Interviewer: What surface does this binder cover on its target, the DUF86 domain-containing protein from Sedimentisphaera salicampi? These are the sequences.

Target: MKPIQPDDVSRSKAAVLQRCLKRIKEEYKADPSFESFTHLDAMTLNLERACQAAIDLANHTVSKSKLGVPNSSAEAFKLLADSGIIDKPMAQELAAMSGFRNIAVHQYQRIQNEVLKAIVENKLEIFENLCRKLGIDIYSPE

Starting binder: MSLAERAEAALERVRRLRAERPHSAEEVRAEIRRKRRELDAVEARGPGSPEFKDAPVLFFVAVVELDVMEKEARERERRAQ

Structure prediction before any mutation:
């Protein structure tokens, strides 16, 4: 597989991701115990925005590289994996995280906080890895 | 059951596992591998199967808690050395 060459659309979406990750990390640092609704709301909002930017990047890459016509965000990530741009575990995790945001807007607050904490503490680098696989380095300071 | 209810049940199963007894880090990693094999099997059956669209989220909810459990197990093992 040839390296993907980013364009202005890809860079714009990666910049959204970088901004979201920076904000999530700032809010986590301010409230690592997940006790403030203000900080929790900010982390949740920015995670949702990061997931949407990742979906937009995947759809853009699939369209630009003519890898197929996805019918869902999960299928967009699968097409990237089938083409060798990302690996299968990465596609599965991106699809899963994107699907999780649909649960997060529903009235299961206990699930939301536990899973949000695990994502913020352990899973944010997947967005940086996605961008790198698409030829874009983003920096998200600790 | 709704997807959210199934996700809650999946999380509750991991919580019950965690509460039973301490597990070694390797025991938790084995459980994660088993969950991934289950997801792989669902995905191999394809989008025609009734569980296809929801399986990644259910896998993810379980695995994020198992990852926490595995980290805790590693920390316990480090302290015991």
């Amino acid at each position: 597989m040839k390296p993907i060459q980013p364009d202005d659309v890809s860079r714009s979406k990666a910049a959204v991701l970088q901004r979201c990750l920076k904000r999530i990390k700032e809010e986590y640092k301010a409230d690592p115990s997940f006790e403030s609704f203000t900080h929790l709301d900010a982390m949740t909002l920015n995670l949702e925005r990061a997931c949407q930017a990742a979906i937009d990047l995947a759809n853009h890459t699939v369209s630009k590289s003519k890898l197929g016509v996805p019918n869902s965000s999960a299928e967009a990530f699968k097409l990237l994996a089938d083409s060798g741009i990302i690996d299968k575990p990465m596609a599965q995790e991106l699809a899963a995280m994107s699907g999780f945001r649909n649960i997060a807007v529903h009235q299961y607050q206990r699930i939301q906080n536990e899973v949000l904490k695990a994502i913020v503490e352990n899973k944010l680098e997947i967005f940086e890895n996605l961008c790198r696989k698409l030829g874009i380095d983003i920096y998200s300071p600790e | 059951m709704s997807l959210a209810e199934r996700a809650e049940a999946a999380l509750e199963r991991v919580r019950r596992l965690r509460a039973e007894r301490p597990h070694s880090a390797e025991e938790v990693r084995a459980e994660i591998r088993r969950k991934r094999r289950e997801l792989d099997a669902v995905e191999a059956r394809g989008p025609g199967s009734p569980e296809f669209k929801d399986a990644p989220v259910l896998f993810f909810v379980a695995v994020v808690e198992l990852d926490v459990m595995e980290k805790e197990a590693r920390e316990r093992e480090r302290r015991a050395q």

Designer: The three-helix minibinder covers a mostly helical face. Its first helix lies near the target's I103 and the loop bearing Y108, and its second meets the target's K88 and Q92. The third crosses nonpolar target residues such as A96, M97 and I119 and ends by K123. All structures and binding changes here are computational predictions, not observations.

Interviewer: What does the first trial, D67E in the binder's third helix, do?

Designer: Predicted affinity rises. Both acids form a salt bridge with target K123. Glutamate's extra reach may suit that pairing, though the contacts don't establish why, and some packing elsewhere is lost. D67E is carried forward.

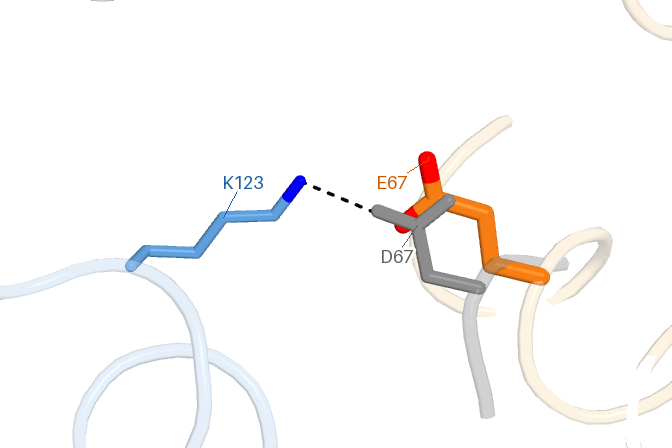
D67E beside target K123, with the old side chain gray, the new one orange and target residues blue. In every panel, a dashed line is a polar contact in that particular model; the text goes by what most predictions agree on, which may be fewer bonds.

Interviewer: And A7G+V57N, in the first and third helices?

Designer: Predicted affinity falls against the best design so far. Binder A7 grazed target I103, while V57 rested against target G99 and F100. The variant can't be placed reliably. Glycine may loosen the helix, and asparagine may suit that nonpolar patch poorly, but their effects can't be separated.

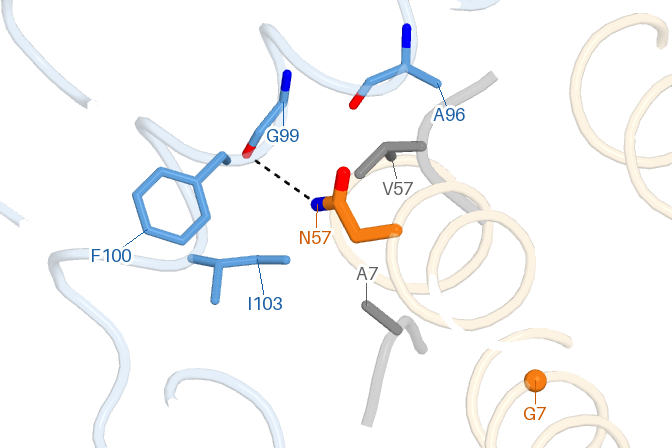
A7G+V57N with target A96, G99, F100 and I103.

Interviewer: What about P56F, early in the third helix?

Designer: It brings a fall in predicted affinity. The proline sat against target A95 and A96, and with phenylalanine the binding position becomes uncertain. A rigid aromatic ring may be too bulky so close to the target helix.

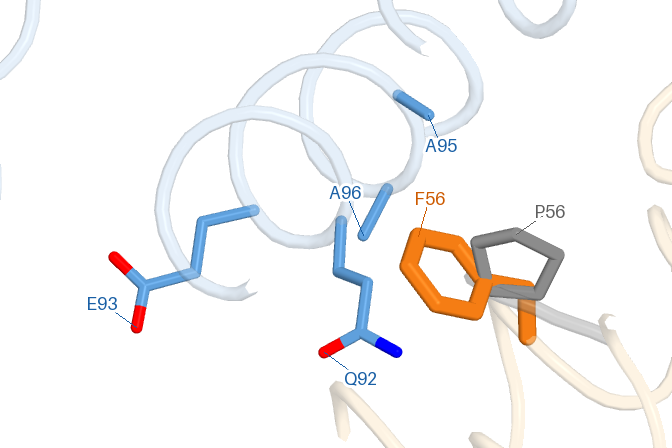
P56F with target Q92, E93, A95 and A96.

Interviewer: How does E8Q+F60I fare?

Designer: Predicted affinity falls. Binder position 8, in the first helix, stays marginal, brushing target R110 and now I111. In the third helix, F60 spanned target A96, M97 and I119, whereas isoleucine keeps only M97. The binder shifts, making some new contacts but losing the hydrogen bond from its E43 to target Q92. Losing the broad ring is a plausible cause, though neither edit is isolated.

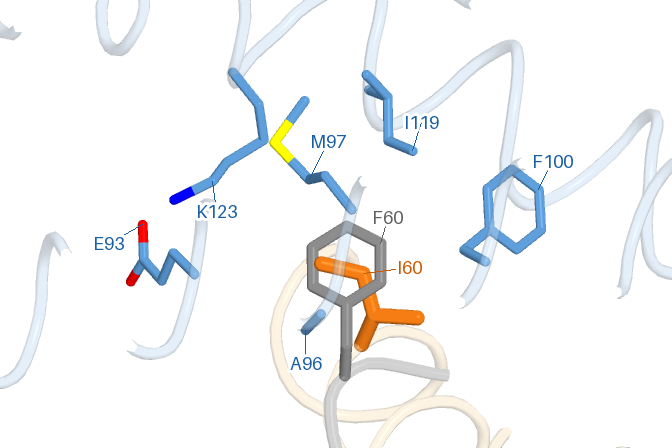
F60I with target residues including A96, M97, F100 and I119.

Interviewer: What happens with F52Y, in the third helix?

Designer: Predicted affinity is about the same. The phenylalanine only skimmed target K78, and tyrosine finds no lasting partner, which suggests a peripheral position. F52 stays.

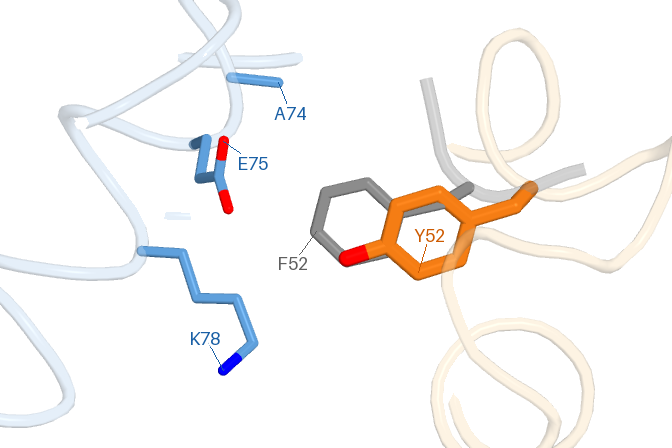
F52Y near target A74, E75 and K78.

Interviewer: And A4G, in the first helix?

Designer: Predicted affinity hardly moves. Alanine nestled against target I103 and Y108, while glycine keeps just a faint touch on Y108. The methyl group seems to contribute little, but the edit offers no gain, so A4 remains.

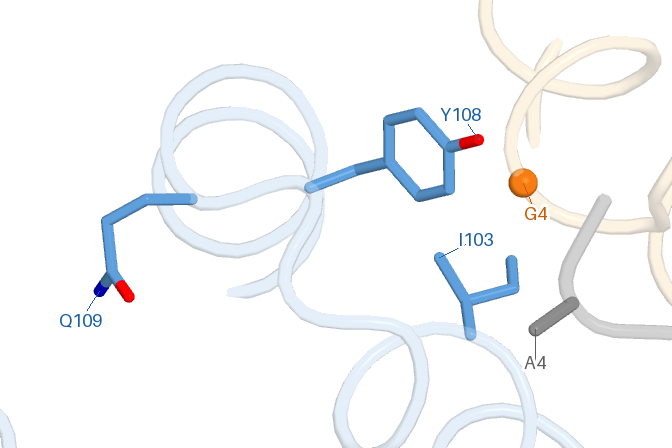
A4G with target I103, Y108 and Q109.

Interviewer: What comes of R36H+E67N?

Designer: Predicted affinity rises, and both edits are kept. In the second helix, R36 hydrogen-bonded to target Q92. Histidine keeps that bond, adds one to target E93, and lies against P89 and E93. Its compact ring can offer both packing and polar atoms. Binder N67 replaces the salt bridge to target K123 with a hydrogen bond, so a charge there appears unnecessary. Binder F59 also settles onto target Q92, E93 and A96. Neither edit can take the credit alone.

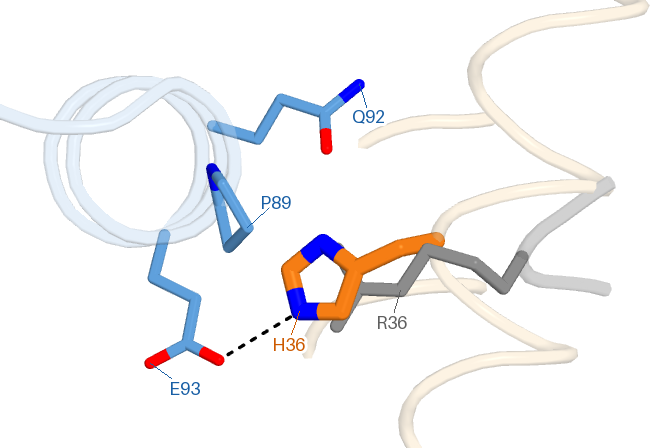
R36H with target P89, Q92 and E93.

Interviewer: Where does E43Y+V61I lead?

Designer: To a fall in predicted affinity. Binder E43, in the second helix, hydrogen-bonded to target Q92, while tyrosine makes no stable contact. In the third helix, isoleucine meets target V115 just as valine did. The lost bond is the more visible change, although the larger residue at 61 could also matter.

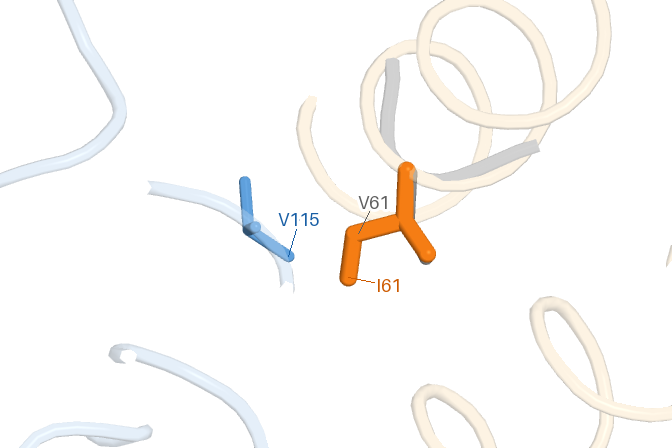
V61I beside target V115.

Interviewer: What about R15Y+F59I?

Designer: Predicted affinity falls sharply. Binder R15, in the first helix, formed a salt bridge with target E114, and F59 covered target Q92, E93 and A96. No dependable arrangement emerges for the variant. Removing a positive charge and a broad ring could each be costly, and this pair doesn't tell them apart.

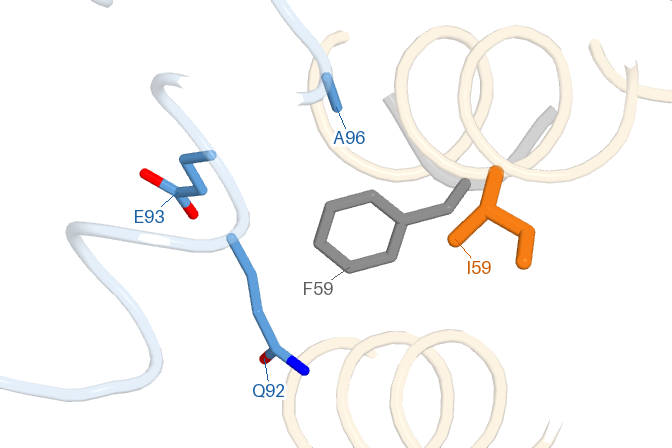
F59I with target Q92, E93 and A96.

Interviewer: And L39V, in the second helix?

Designer: There is a large fall in predicted affinity. Leucine pressed against target Q92, which the shorter valine scarcely reaches. Binder H36 also loses its hydrogen bond to target E93, and V61 leaves target V115. The position probably needs enough length to reach Q92, and valine is also less comfortable in a helix.

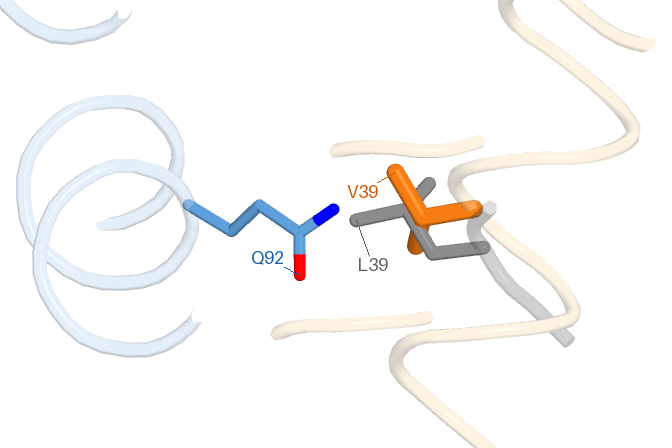
L39V beside target Q92.

Interviewer: How does E43R+N67V turn out?

Designer: Predicted affinity falls steeply. Binder E43 and N67 hydrogen-bonded to target Q92 and K123 respectively, and the variant's placement is unresolved, so its contacts are unknown. Arginine reverses the charge at 43, and valine's side chain cannot hydrogen-bond to a lysine. Either might be responsible.

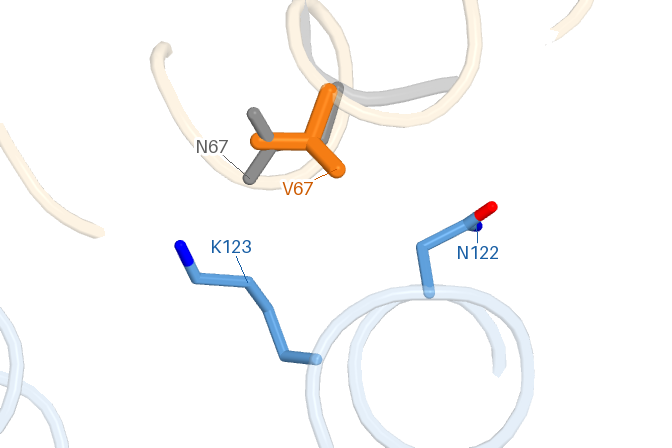
N67V near target N122 and K123, with the variant laid onto the earlier design's pose.

Interviewer: What does A4R do?

Designer: Predicted affinity falls a long way. Alanine lay against target Y108, whereas arginine merely brushes target Q107. The binder shifts, its F59 comes away from target Q92, E93 and A96, and its E65 approaches the like-charged target E114. Since glycine was tolerated, the likely problem is too little room for a large, charged side chain.

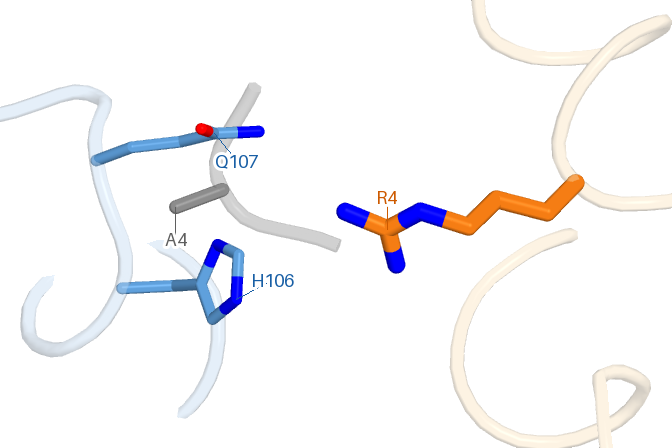
A4R near target H106 and Q107, with the old binder laid onto the new pose.

Interviewer: And E43A?

Designer: Here predicted affinity falls heavily. Alanine cannot make glutamate's hydrogen bond to target Q92, and the complex loses a well-defined arrangement. This edit isolates position 43, and it suggests that losing the glutamate also contributed to the tyrosine and arginine results.

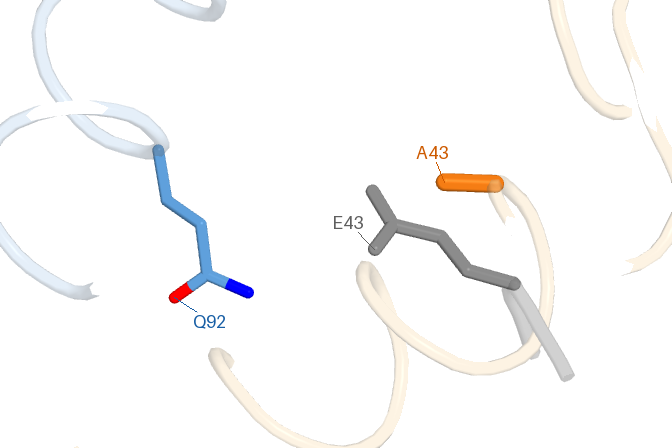
E43A beside target Q92.

Interviewer: What about V68I, in the third helix?

Designer: Predicted affinity falls. Valine lightly touched target A118 and N122, and isoleucine sits more firmly against A118. The contacts don't explain the loss, so closer packing alone is no guarantee of a gain.

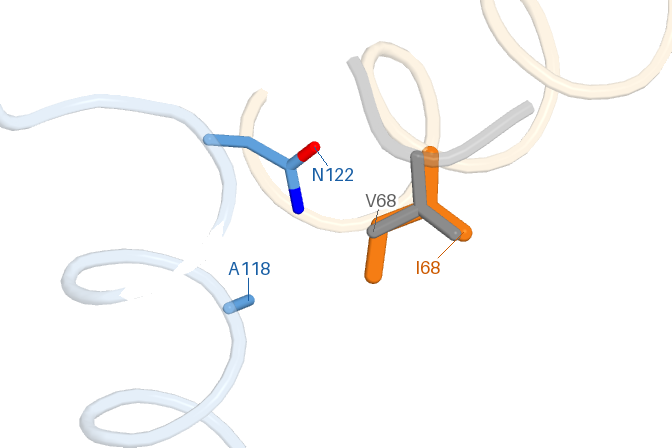
V68I with target A118 and N122.

Interviewer: What follows from P56Q?

Designer: A rise in predicted affinity, so Q56 joins the best design so far. The proline by now only grazed target A96, and glutamine lies properly against it. A flexible chain may fit where phenylalanine's ring apparently could not, and replacing proline also restores a backbone NH to the helix.

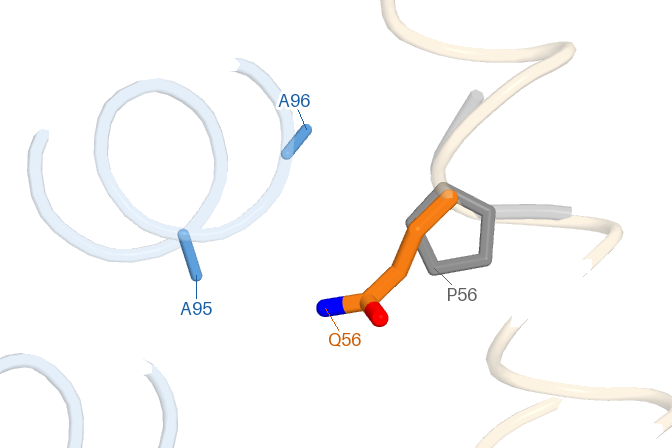
P56Q with target A95 and A96.

Interviewer: How about A7I+E65M?

Designer: Predicted affinity rises, and both edits carry forward. Binder A7 had slight contact with target I111, whereas isoleucine leans on target Y108. In the third helix, E65 had no steady partner, and methionine rests against target E114. Added nonpolar contact and one fewer negative charge near E114 could both help, though their shares are unknown. The gain comes despite binder E8 losing a salt bridge to target R110.

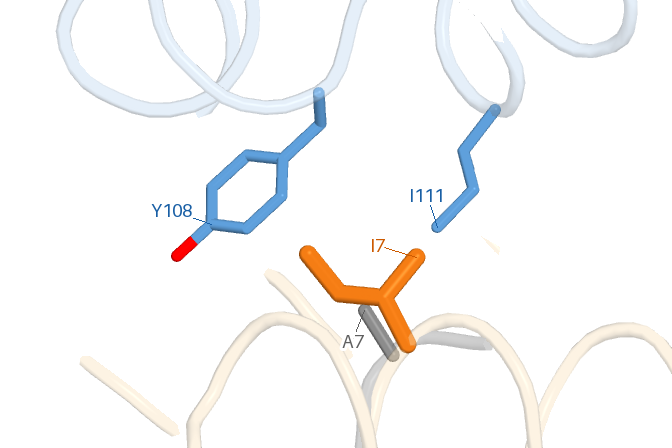
A7I with target Y108 and I111.

Interviewer: And L39F?

Designer: Predicted affinity is essentially unchanged. Phenylalanine contacts target Q92 as leucine did. Binder E43 regains a hydrogen bond to Q92 and L11 meets target E114, without net benefit. That fits the idea that position 39 needs reach, with extra bulk optional. L39 stays.

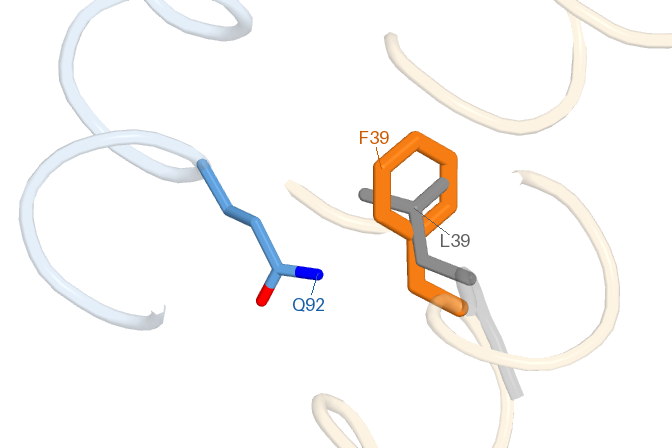
L39F beside target Q92.

Interviewer: What happens with I7W?

Designer: Predicted affinity falls. Isoleucine sat against target Y108, but tryptophan instead contacts target Q112 and V115, hydrogen-bonding to Q112. Those new contacts apparently don't compensate for leaving Y108, perhaps because the large ring fits this spot less well.

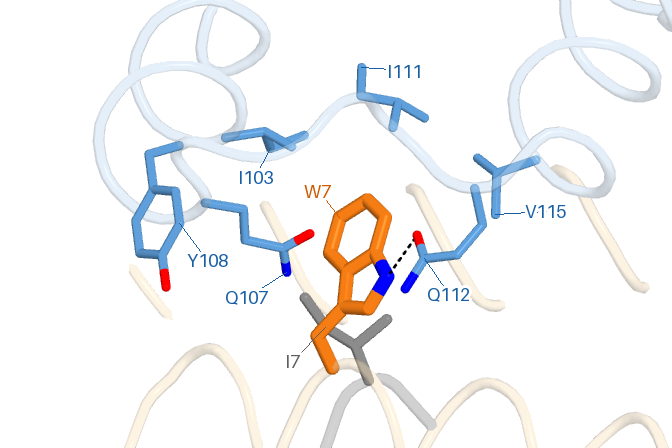
I7W with target residues including Y108, I111, Q112 and V115.

Interviewer: And L3H+H36N?

Designer: Predicted affinity falls markedly. In the first helix, histidine at 3 touches target I103 as leucine did. Asparagine at 36 keeps none of histidine's contacts with target P89, Q92 and E93. Binder L39 and D40 also lose hold of Q92, and Q56 leaves target A96. That points toward position 36, though a more polar residue at 3 may contribute.

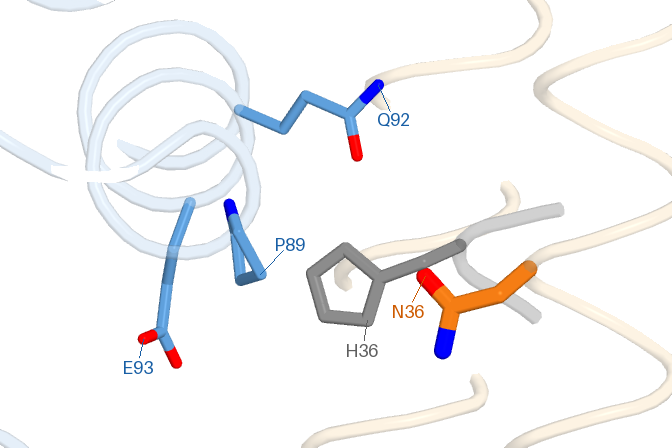
H36N with target P89, Q92 and E93.

Interviewer: Which design is best overall?

Designer: The one carrying A7I+R36H+P56Q+E65M+D67N relative to the start. Its predicted affinity is far higher, and its interface is modelled with confidence.

Final binder: MSLAERIEAALERVRRLRAERPHSAEEVRAEIRRKHRELDAVEARGPGSPEFKDAQVLFFVAVVMLNVMEKEARERERRAQ

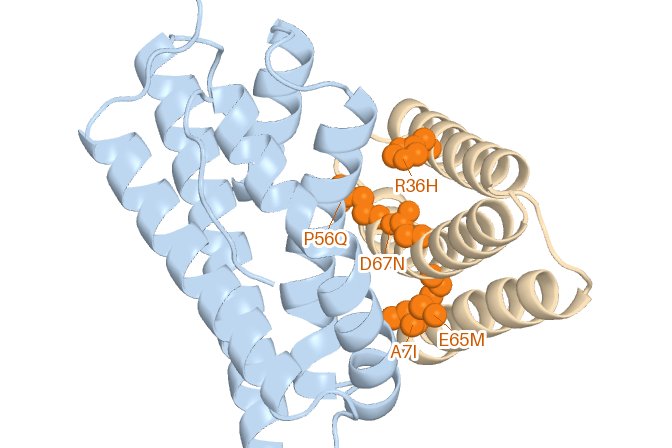
The whole final complex, with the target pale blue, the binder pale orange and side chains that differ from the start as orange spheres.

Interviewer: So what does this target want from a binder?

Designer: The predictions favor surrounding target Q92 with both polar and nonpolar groups. Binder H36 hydrogen-bonds to Q92 and E93, D40 bonds to Q92 and pairs with target K88, and position 39 needs the reach of leucine or phenylalanine. Glutamate is favored at binder 43, although it makes no steady contact in the final model.

In the middle, they favor aromatic rings at binder 59 and 60 over target A96 and its neighbors, though those were changed only in paired edits. Flexible Q56 lies alongside, and binder valines 57, 61, 64 and 68 cover the nonpolar surface from target F100 to I119. Toward the edges, they favor a small residue at binder 4 and a medium nonpolar one at 7 against target Y108, R15 and M65 beside target E114, and a hydrogen-bond acceptor at 67 for target K123.

They disfavor arginine at binder 4, large rings at 7 or 56, isoleucine at 68, shortening 39 and replacing the glutamate at 43.